Biochemist: The site on this HPt domain-containing protein from a Spirochaetales bacterium is mostly helical, with aromatic and aliphatic side chains mixed among charged and polar ones. How does a 78-residue minibinder cover the greasy parts without burying polar groups unpaired?

The target sequence is: MHAVEEHHRFDKLIRKYYCDQQMIRELLKILVRDLPNSLHELEAGLMETNVAKVRKAAHSLANISGTVLESEILDLARKVEYACASQNLKEAELYLPPLRERVSELCVDAGKFLQVS

The starting binder is: MTNKELVEKAKELYNRIEASGFKDKKLIKEFSDVMSELPKTSKARSIFDILKPSLDGELISVAFKFINKYLNEYLKKL

Structure prediction before any mutation:
């Protein structure tokens, strides 16, 4: 079994915000509330074939993930925005599965963090 | 401008930006220019650098709230 370095997912975030627990908790509460809502809007836009709705939802995902220093979600969200700028919803749709997985993992981790001291 | 003068100007701009409902893009740009003159070693500048992308998005009021917190802390030291 390979030794896996165990780190709290939010160690970088905590360090960047000077261990300000109140600010970190506020950011994570916003994340848990708003990331799933924006992802839902992105999914709805894809089902409706509504490029503007998809792009707006992706923009929200990018802003939220950037605020909490989640670069992989940010990168995926920006790729959706680029695809929408080209009217390419088929490409945008390719990013949905990894976005869904990463957002779900992040929200689970954030929920655990918020419940533990 | 001194760092104290920069912080005081940034706080004045924040108050005007807030009064505009965070919709005055000219004031937001001026705020960003002032913040970019603060030392990179200050907490206020460091937080601004992290949150700068959020100043043109849906979390703009939250971003300004956090930056203003560290502007107030910096002012107490100046």
């Amino acid at each position: 079994m390979h030794a896996v370095e165990e780190h709290h997912r939010f160690d970088k975030l905590i360090r960047k915000y000077y261990c300000d627990q109140q600010m970190i908790r506020e950011l994570l509460k916003i994340l848990v509330r708003d990331l799933p809502n924006s992802l839902h809007e992105l999914e709805a836009g894809l089902m409706e074939t509504n490029v503007a709705k998809v792009r707006k939802a992706a923009h929200s995902l990018a802003n939220i993930s950037g605020t909490v220093l989640e670069s992989e979600i940010l990168d995926l969200a920006r790729k959706v925005e680029y695809a929408c700028a080209s009217q390419n919803l088929k490409e945008a749709e390719l990013y949905l599965p990894p976005l869904r997985e990463r957002v779900s993992e992040l929200c689970v981790d954030a929920g655990k963090f918020l419940q533990v001291s | 401008m001194t760092n104290k003068e920069l912080v005081e100007k940034a706080k004045e701009l924040y108050n005007r930006i807030e009064a505009s409902g965070f919709k005055d893009k000219k004031l937001i740009k001026e705020f960003s220019d002032v913040m970019s003159e603060l030392p990179k070693t200050s907490k206020a500048r460091s937080i601004f650098d992290i949150l700068k992308p959020s100043l043109d998005g849906e979390l703009i009021s939250v971003a300004f709230k956090f930056i203003n917190k560290y502007l107030n802390e910096y002012l107490k030291k100046l």

Structural biologist: Every structure and binding outcome here is computed, and none is measured. The binder uses its third and fourth helices and the loop between them. Helix 3 lies against the target's K16, Y17 and Y18 and reaches T67. Helix 4 covers the target's M23, L27 and I30, with salt bridges from binder K65 to target E26 and binder K69 to target D20.

Biochemist: Each substitution goes into the current lead, initially the starting binder. Is D to E at position 56 likely to harm binding?

Structural biologist: No, it is likely neutral. D56, in helix 3, only grazes the target's H59 and N63, and the longer glutamate finds no steady partner. There seems little to lose, and the lead keeps aspartate.

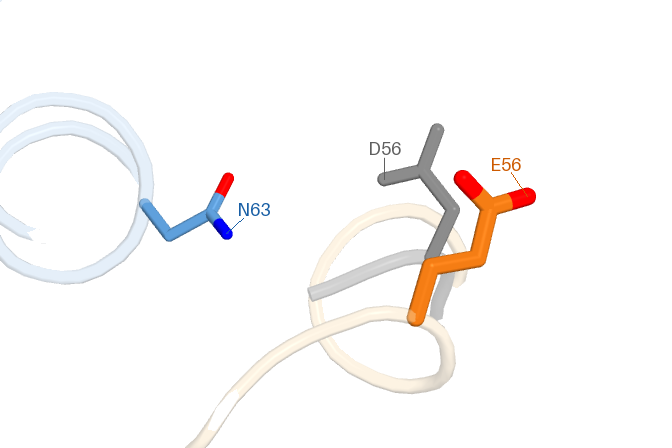
D to E at binder position 56 near target N63, with the old side chain gray, the new one orange and target residues blue. Each close-up shows one of several predicted models, with close polar atoms joined by dashes; some don't hold up in repeat predictions, and the text doesn't count them.

Biochemist: With F to A at position 66, does the binder become less sticky?

Structural biologist: Yes, it is predicted to be less sticky. F66, in helix 4, rests on the target's M23, E26 and L27, and with alanine the binder has no reliable placement. A methyl group presumably cannot cover that largely nonpolar patch. F66 stays.

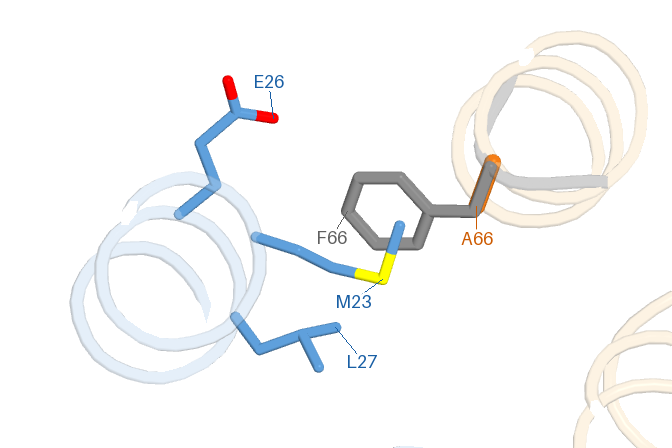
F to A at position 66, laid onto the earlier pose, with target M23, E26 and L27.

Biochemist: Should K to E at position 43, together with K to R at position 65, keep, gain or lose binding?

Structural biologist: It is likely to lose binding. In helix 3, K43 lies against the target's Y18, while K65 in helix 4 pairs with the target's E26. The variant's pose is uncertain. Glutamate reverses a charge beside an aromatic ring and arginine reshapes a salt bridge, but I cannot separate their effects. Both lysines remain.

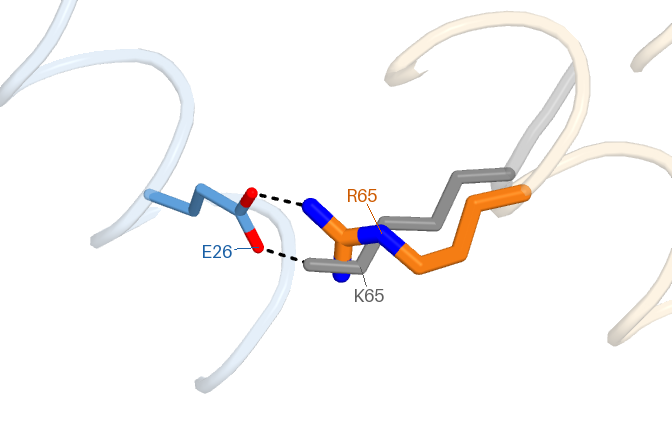
K to R at position 65, with target E26.

Biochemist: Would you expect L to V at position 51 to loosen the hold?

Structural biologist: No, the predicted hold is about the same. L51, in helix 3, just brushes the target's Y17 and T67, and valine still brushes Y17. Shortening such a lightly engaged side chain apparently costs little. The lead is unchanged.

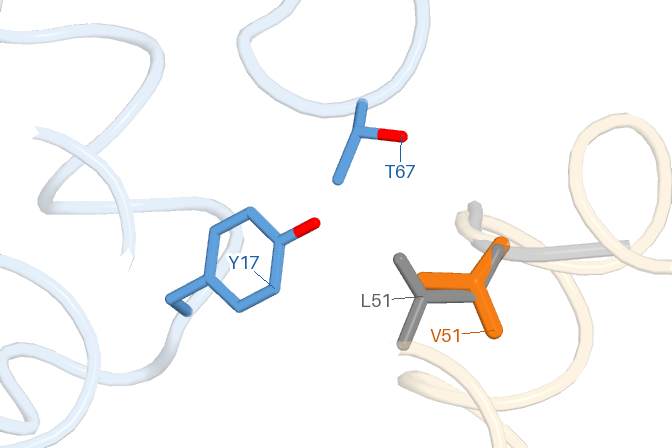
L to V at position 51, with target Y17 and T67.

Biochemist: Does P to M at position 53 improve binding, or is it a liability?

Structural biologist: It improves predicted binding. Proline in helix 3 hardly reaches the target's N63, whereas methionine settles on the target's G66 and L74. Glycine's lack of a side chain leaves room that a flexible, nonpolar chain can plausibly fill, and removing proline may also ease the helix. Although binder S54 loses its hydrogen bond to target T67, this becomes the current lead.

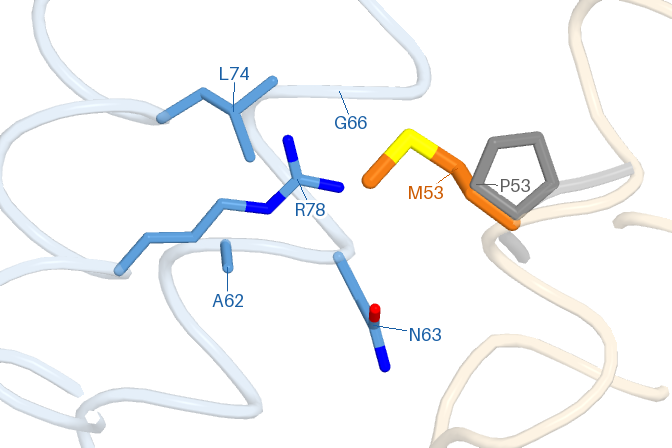
P to M at position 53, with target A62, N63, G66, L74 and R78.

Biochemist: Is the variant with S to A at position 54 going to bind worse?

Structural biologist: No, it is predicted to bind far better. Both residues make only glancing contact from helix 3 with the target's N63 and T67. Elsewhere, binder L51 now packs against target Y17, and binder D56 hydrogen-bonds to target N63. My inference is that alanine sheds a hydroxyl left without its partner and favors the helix, helping its neighbors seat. A54 is carried forward.

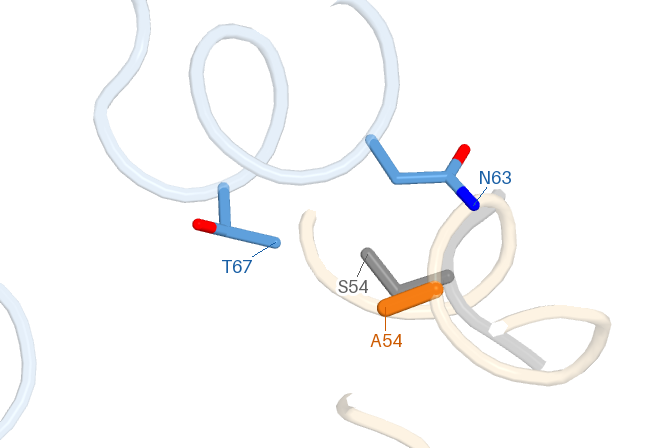
S to A at position 54, with target N63 and T67.

Biochemist: Is L to I at position 59 likely to be harmful?

Structural biologist: No, it is likely beneficial. This loop leucine packs against the target's I30 and I64, while isoleucine only skims the target's I30, D34 and T67. Binder I50 also loses its packing on target K16. These thinner contacts do not explain the gain, but I59 joins the lead.

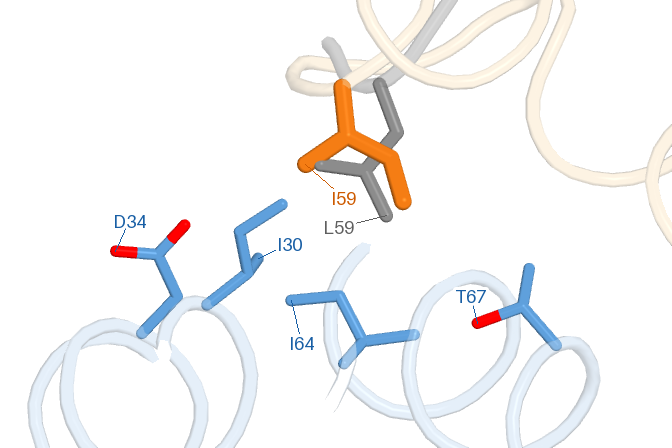
L to I at position 59, with target I30, D34, I64 and T67.

Biochemist: Does A to F at position 54 make the binder less sticky?

Structural biologist: Yes, far less sticky in the prediction. Alanine sits just at the surface of the target's T67, and with phenylalanine no convincing complex emerges. The ring probably needs more room than helix 3 has here, so the lead keeps alanine.

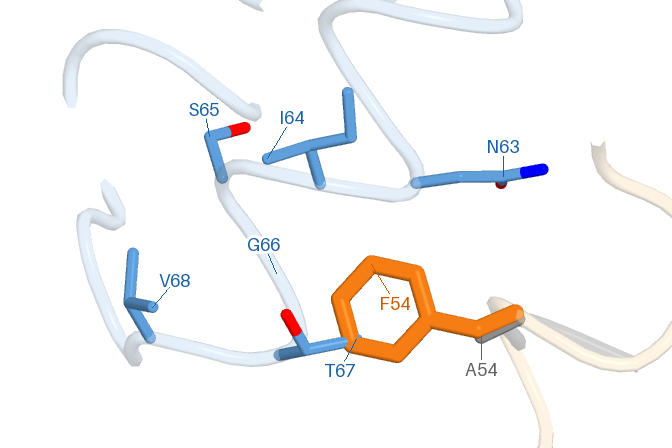
A to F at position 54, laid onto the earlier pose, with target N63, I64, S65, G66, T67 and V68.

Biochemist: With I to A at position 50 and L to G at position 51, do you expect binding to be kept, gained or lost?

Structural biologist: I expect a large loss. In the current lead, both helix 3 residues press on the target's Y17 and T67, and without them the binder has no well-defined position. The pair removes nonpolar surface, and glycine may also weaken the helix, though neither substitution can be blamed alone. Neither is kept.

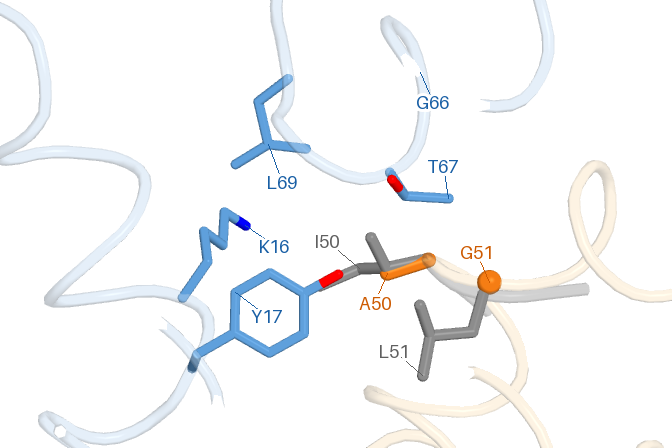
I to A at position 50 and L to G at position 51, laid onto the earlier pose, with target K16, Y17, G66, T67 and L69.

Biochemist: Would I to V at position 59 loosen the hold?

Structural biologist: Yes, it is predicted to loosen. Valine in the loop still skims the target's I30 and D34 but no longer reaches T67. Binder I50 shifts its packing from target T67 to K16, and binder M53 loses a backbone hydrogen bond to target N63. With leucine also poorer, both length and branching may matter. Isoleucine stays.

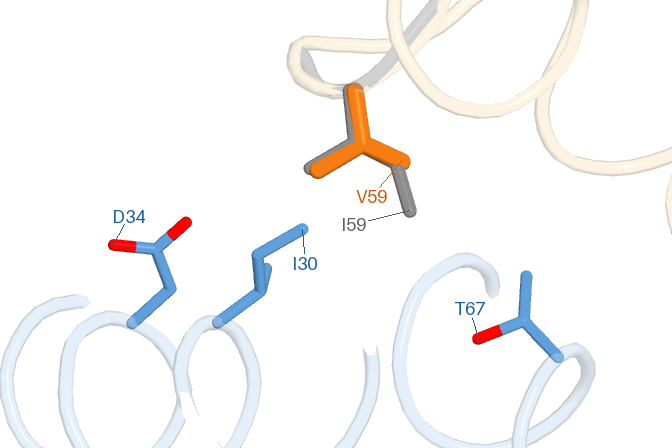
I to V at position 59, with target I30, D34 and T67.

Biochemist: Is K to R at position 43 an improvement or a liability?

Structural biologist: Neither, it is predicted to be neutral. Arginine lies on the target's Y18 as lysine does, and binder I50 picks up target K16. Either long, positive side chain seems to suit that ring. The lead keeps lysine.

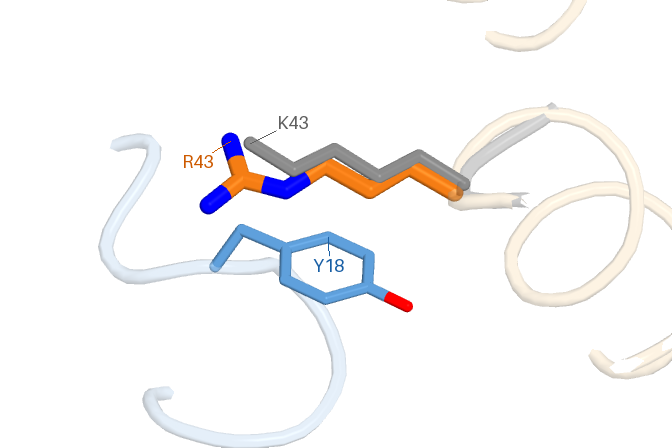
K to R at position 43, with target Y18.

Biochemist: Will F to Y at position 66 make it bind worse?

Structural biologist: No, it is expected to bind about equally. Tyrosine keeps the packing on the target's M23 and E26, gives up L27 and adds a hydrogen bond to E26. Binder V62 also comes against E26. The gains and the loss may cancel, and the lead is unchanged.

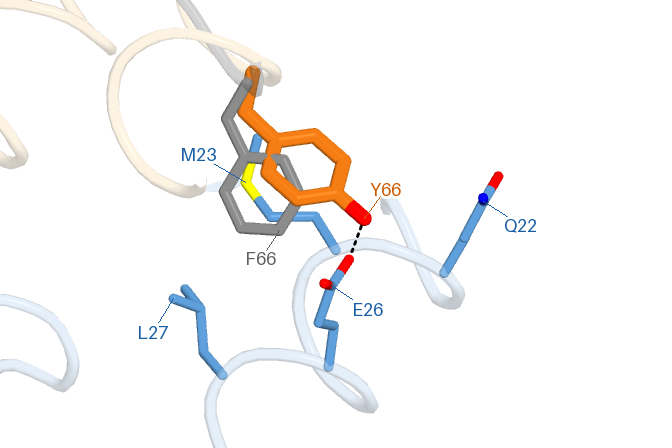
F to Y at position 66, with target Q22, M23, E26 and L27.

Biochemist: Is I to L at position 47 likely to harm binding?

Structural biologist: Yes, it is likely harmful. Isoleucine in helix 3 nestles against the target's Y17 and Y18. Leucine keeps Y17 but trades Y18 for M23, while binder I50 gains target K16. The two side chains are the same size, which suggests that isoleucine's shape better fits the tyrosine pair. I47 remains.

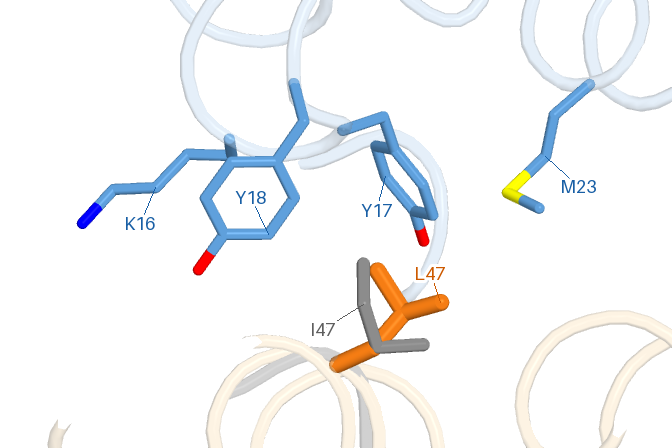
I to L at position 47, with target K16, Y17, Y18 and M23.

Biochemist: With K to L at position 43 and A to H at position 54, is the binder less sticky?

Structural biologist: Yes, it is predicted to be much less sticky. K43 rests on the target's Y18 and A54 grazes the target's T67, but the variant cannot be placed with confidence. Histidine may crowd the site as phenylalanine seems to, though losing the positive charge at 43 could contribute. Neither is carried forward.

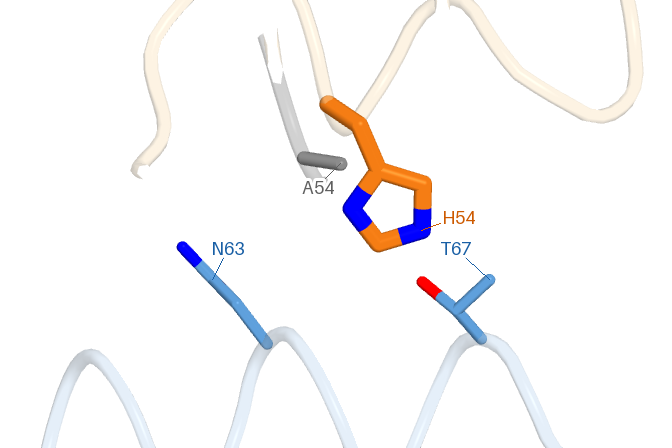
A to H at position 54, with target N63 and T67.

Biochemist: Is F to L at position 66 expected to keep, gain or lose binding?

Structural biologist: It is likely to lose a great deal. Leucine still packs against the target's M23 and L27 but not E26. Taken with alanine and tyrosine, this suggests that the patch needs a broad aromatic ring, and that nonpolar character alone is insufficient. The lead keeps phenylalanine.

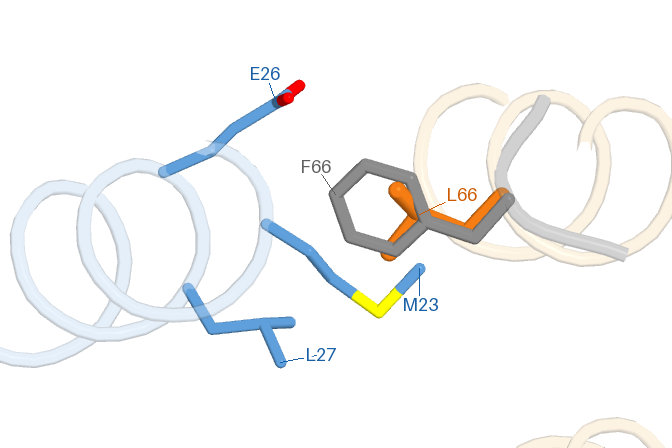
F to L at position 66, with target M23, E26 and L27.

Biochemist: Would you expect I to N at position 50, with F to Y at position 66, to loosen the hold?

Structural biologist: No, I expect it to tighten. I50 packs against the target's Y17 and T67. Asparagine keeps the Y17 packing, hydrogen-bonds to the backbone of target K16, and uses its own backbone to bond to Y17. Y66 covers the target's Q22, M23 and E26 and hydrogen-bonds to E26, but leaves L27.

Nearby, binder D56 replaces its hydrogen bond to target N63 with backbone bonds to H59 and N63, and binder I59 settles on target I30. Binder L51 lets go of target T67, and binder M53 loses its backbone bond to N63. Since tyrosine alone is neutral, asparagine probably drives the gain by satisfying the target's backbone, though it may depend on the tyrosine. Both enter the lead.

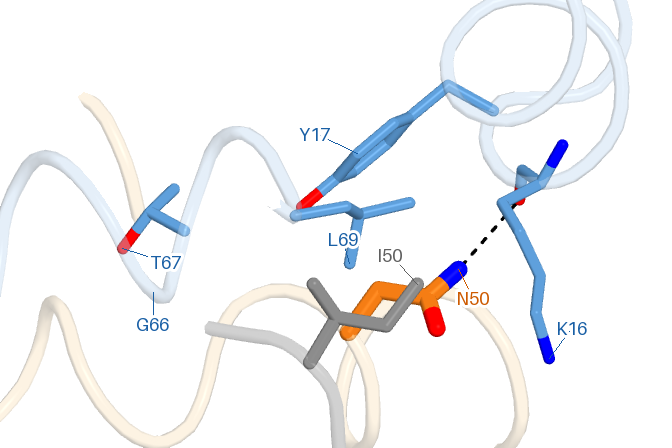
I to N at position 50, with target K16, Y17, G66, T67 and L69.

Biochemist: Does A to E at position 54 improve binding, or is it a liability?

Structural biologist: It is predicted to be a major liability. Alanine grazes the target's T67, whereas glutamate brushes the target's H59 and N63. Binder E58 gains a salt bridge to target R33, and binder I59 gains target L27 and T67. However, binder M53 leaves target G66 and L74, and binder N50 loses its backbone bond to target Y17. The larger, charged side chain appears to displace helix 3, so alanine stays.

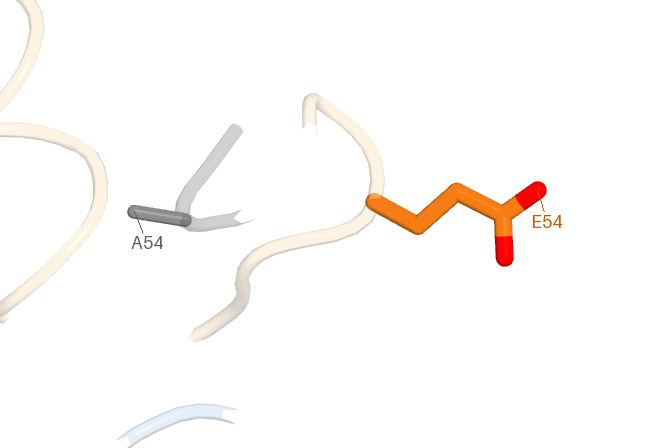
A to E at position 54, with the old binder laid onto the new pose and no target residue close enough to be drawn.

Biochemist: Which design comes out best overall?

Structural biologist: The one carrying N50, M53, A54, I59 and Y66. It is predicted to bind far better than the starting binder, with a confidently modelled interface.

Its sequence is: MTNKELVEKAKELYNRIEASGFKDKKLIKEFSDVMSELPKTSKARSIFDNLKMALDGEIISVAFKYINKYLNEYLKKL

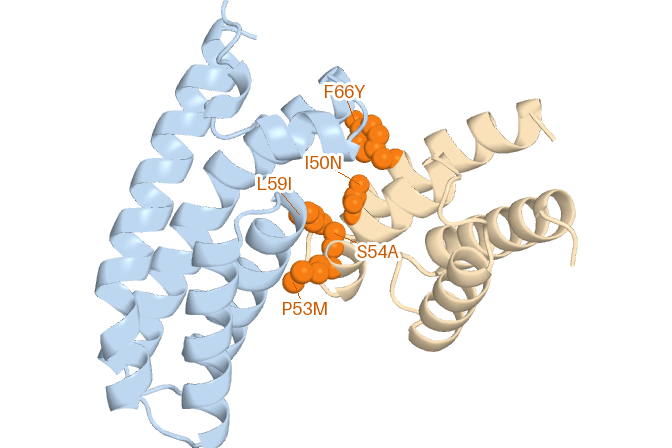
The final complex, with the target pale blue, the binder pale orange and side chains that differ from the start as orange spheres.

Biochemist: So what does this target want from a binder?

Structural biologist: Along helix 3, the predictions favor lysine or arginine at 43 against the target's Y18, isoleucine at 47 against its Y17 and Y18, and methionine at 53 over its G66 and L74. Asparagine at 50, alongside tyrosine at 66, suits the target's K16 backbone, with a nonpolar residue at 51 beside its Y17. Position 54 does best with alanine, and loop position 59 with isoleucine near the target's I30.

Helix 4 needs an aromatic ring at 66 over the target's M23 and E26. Around it, binder K65 pairs with target E26, and binder K69 and Y70 engage target D20, although their individual contributions are untested.

The predictions argue against bulk or charge at 54, alanine or leucine at 66, leucine at 47, valine at 59, and stripping the side chains from 50 and 51 together.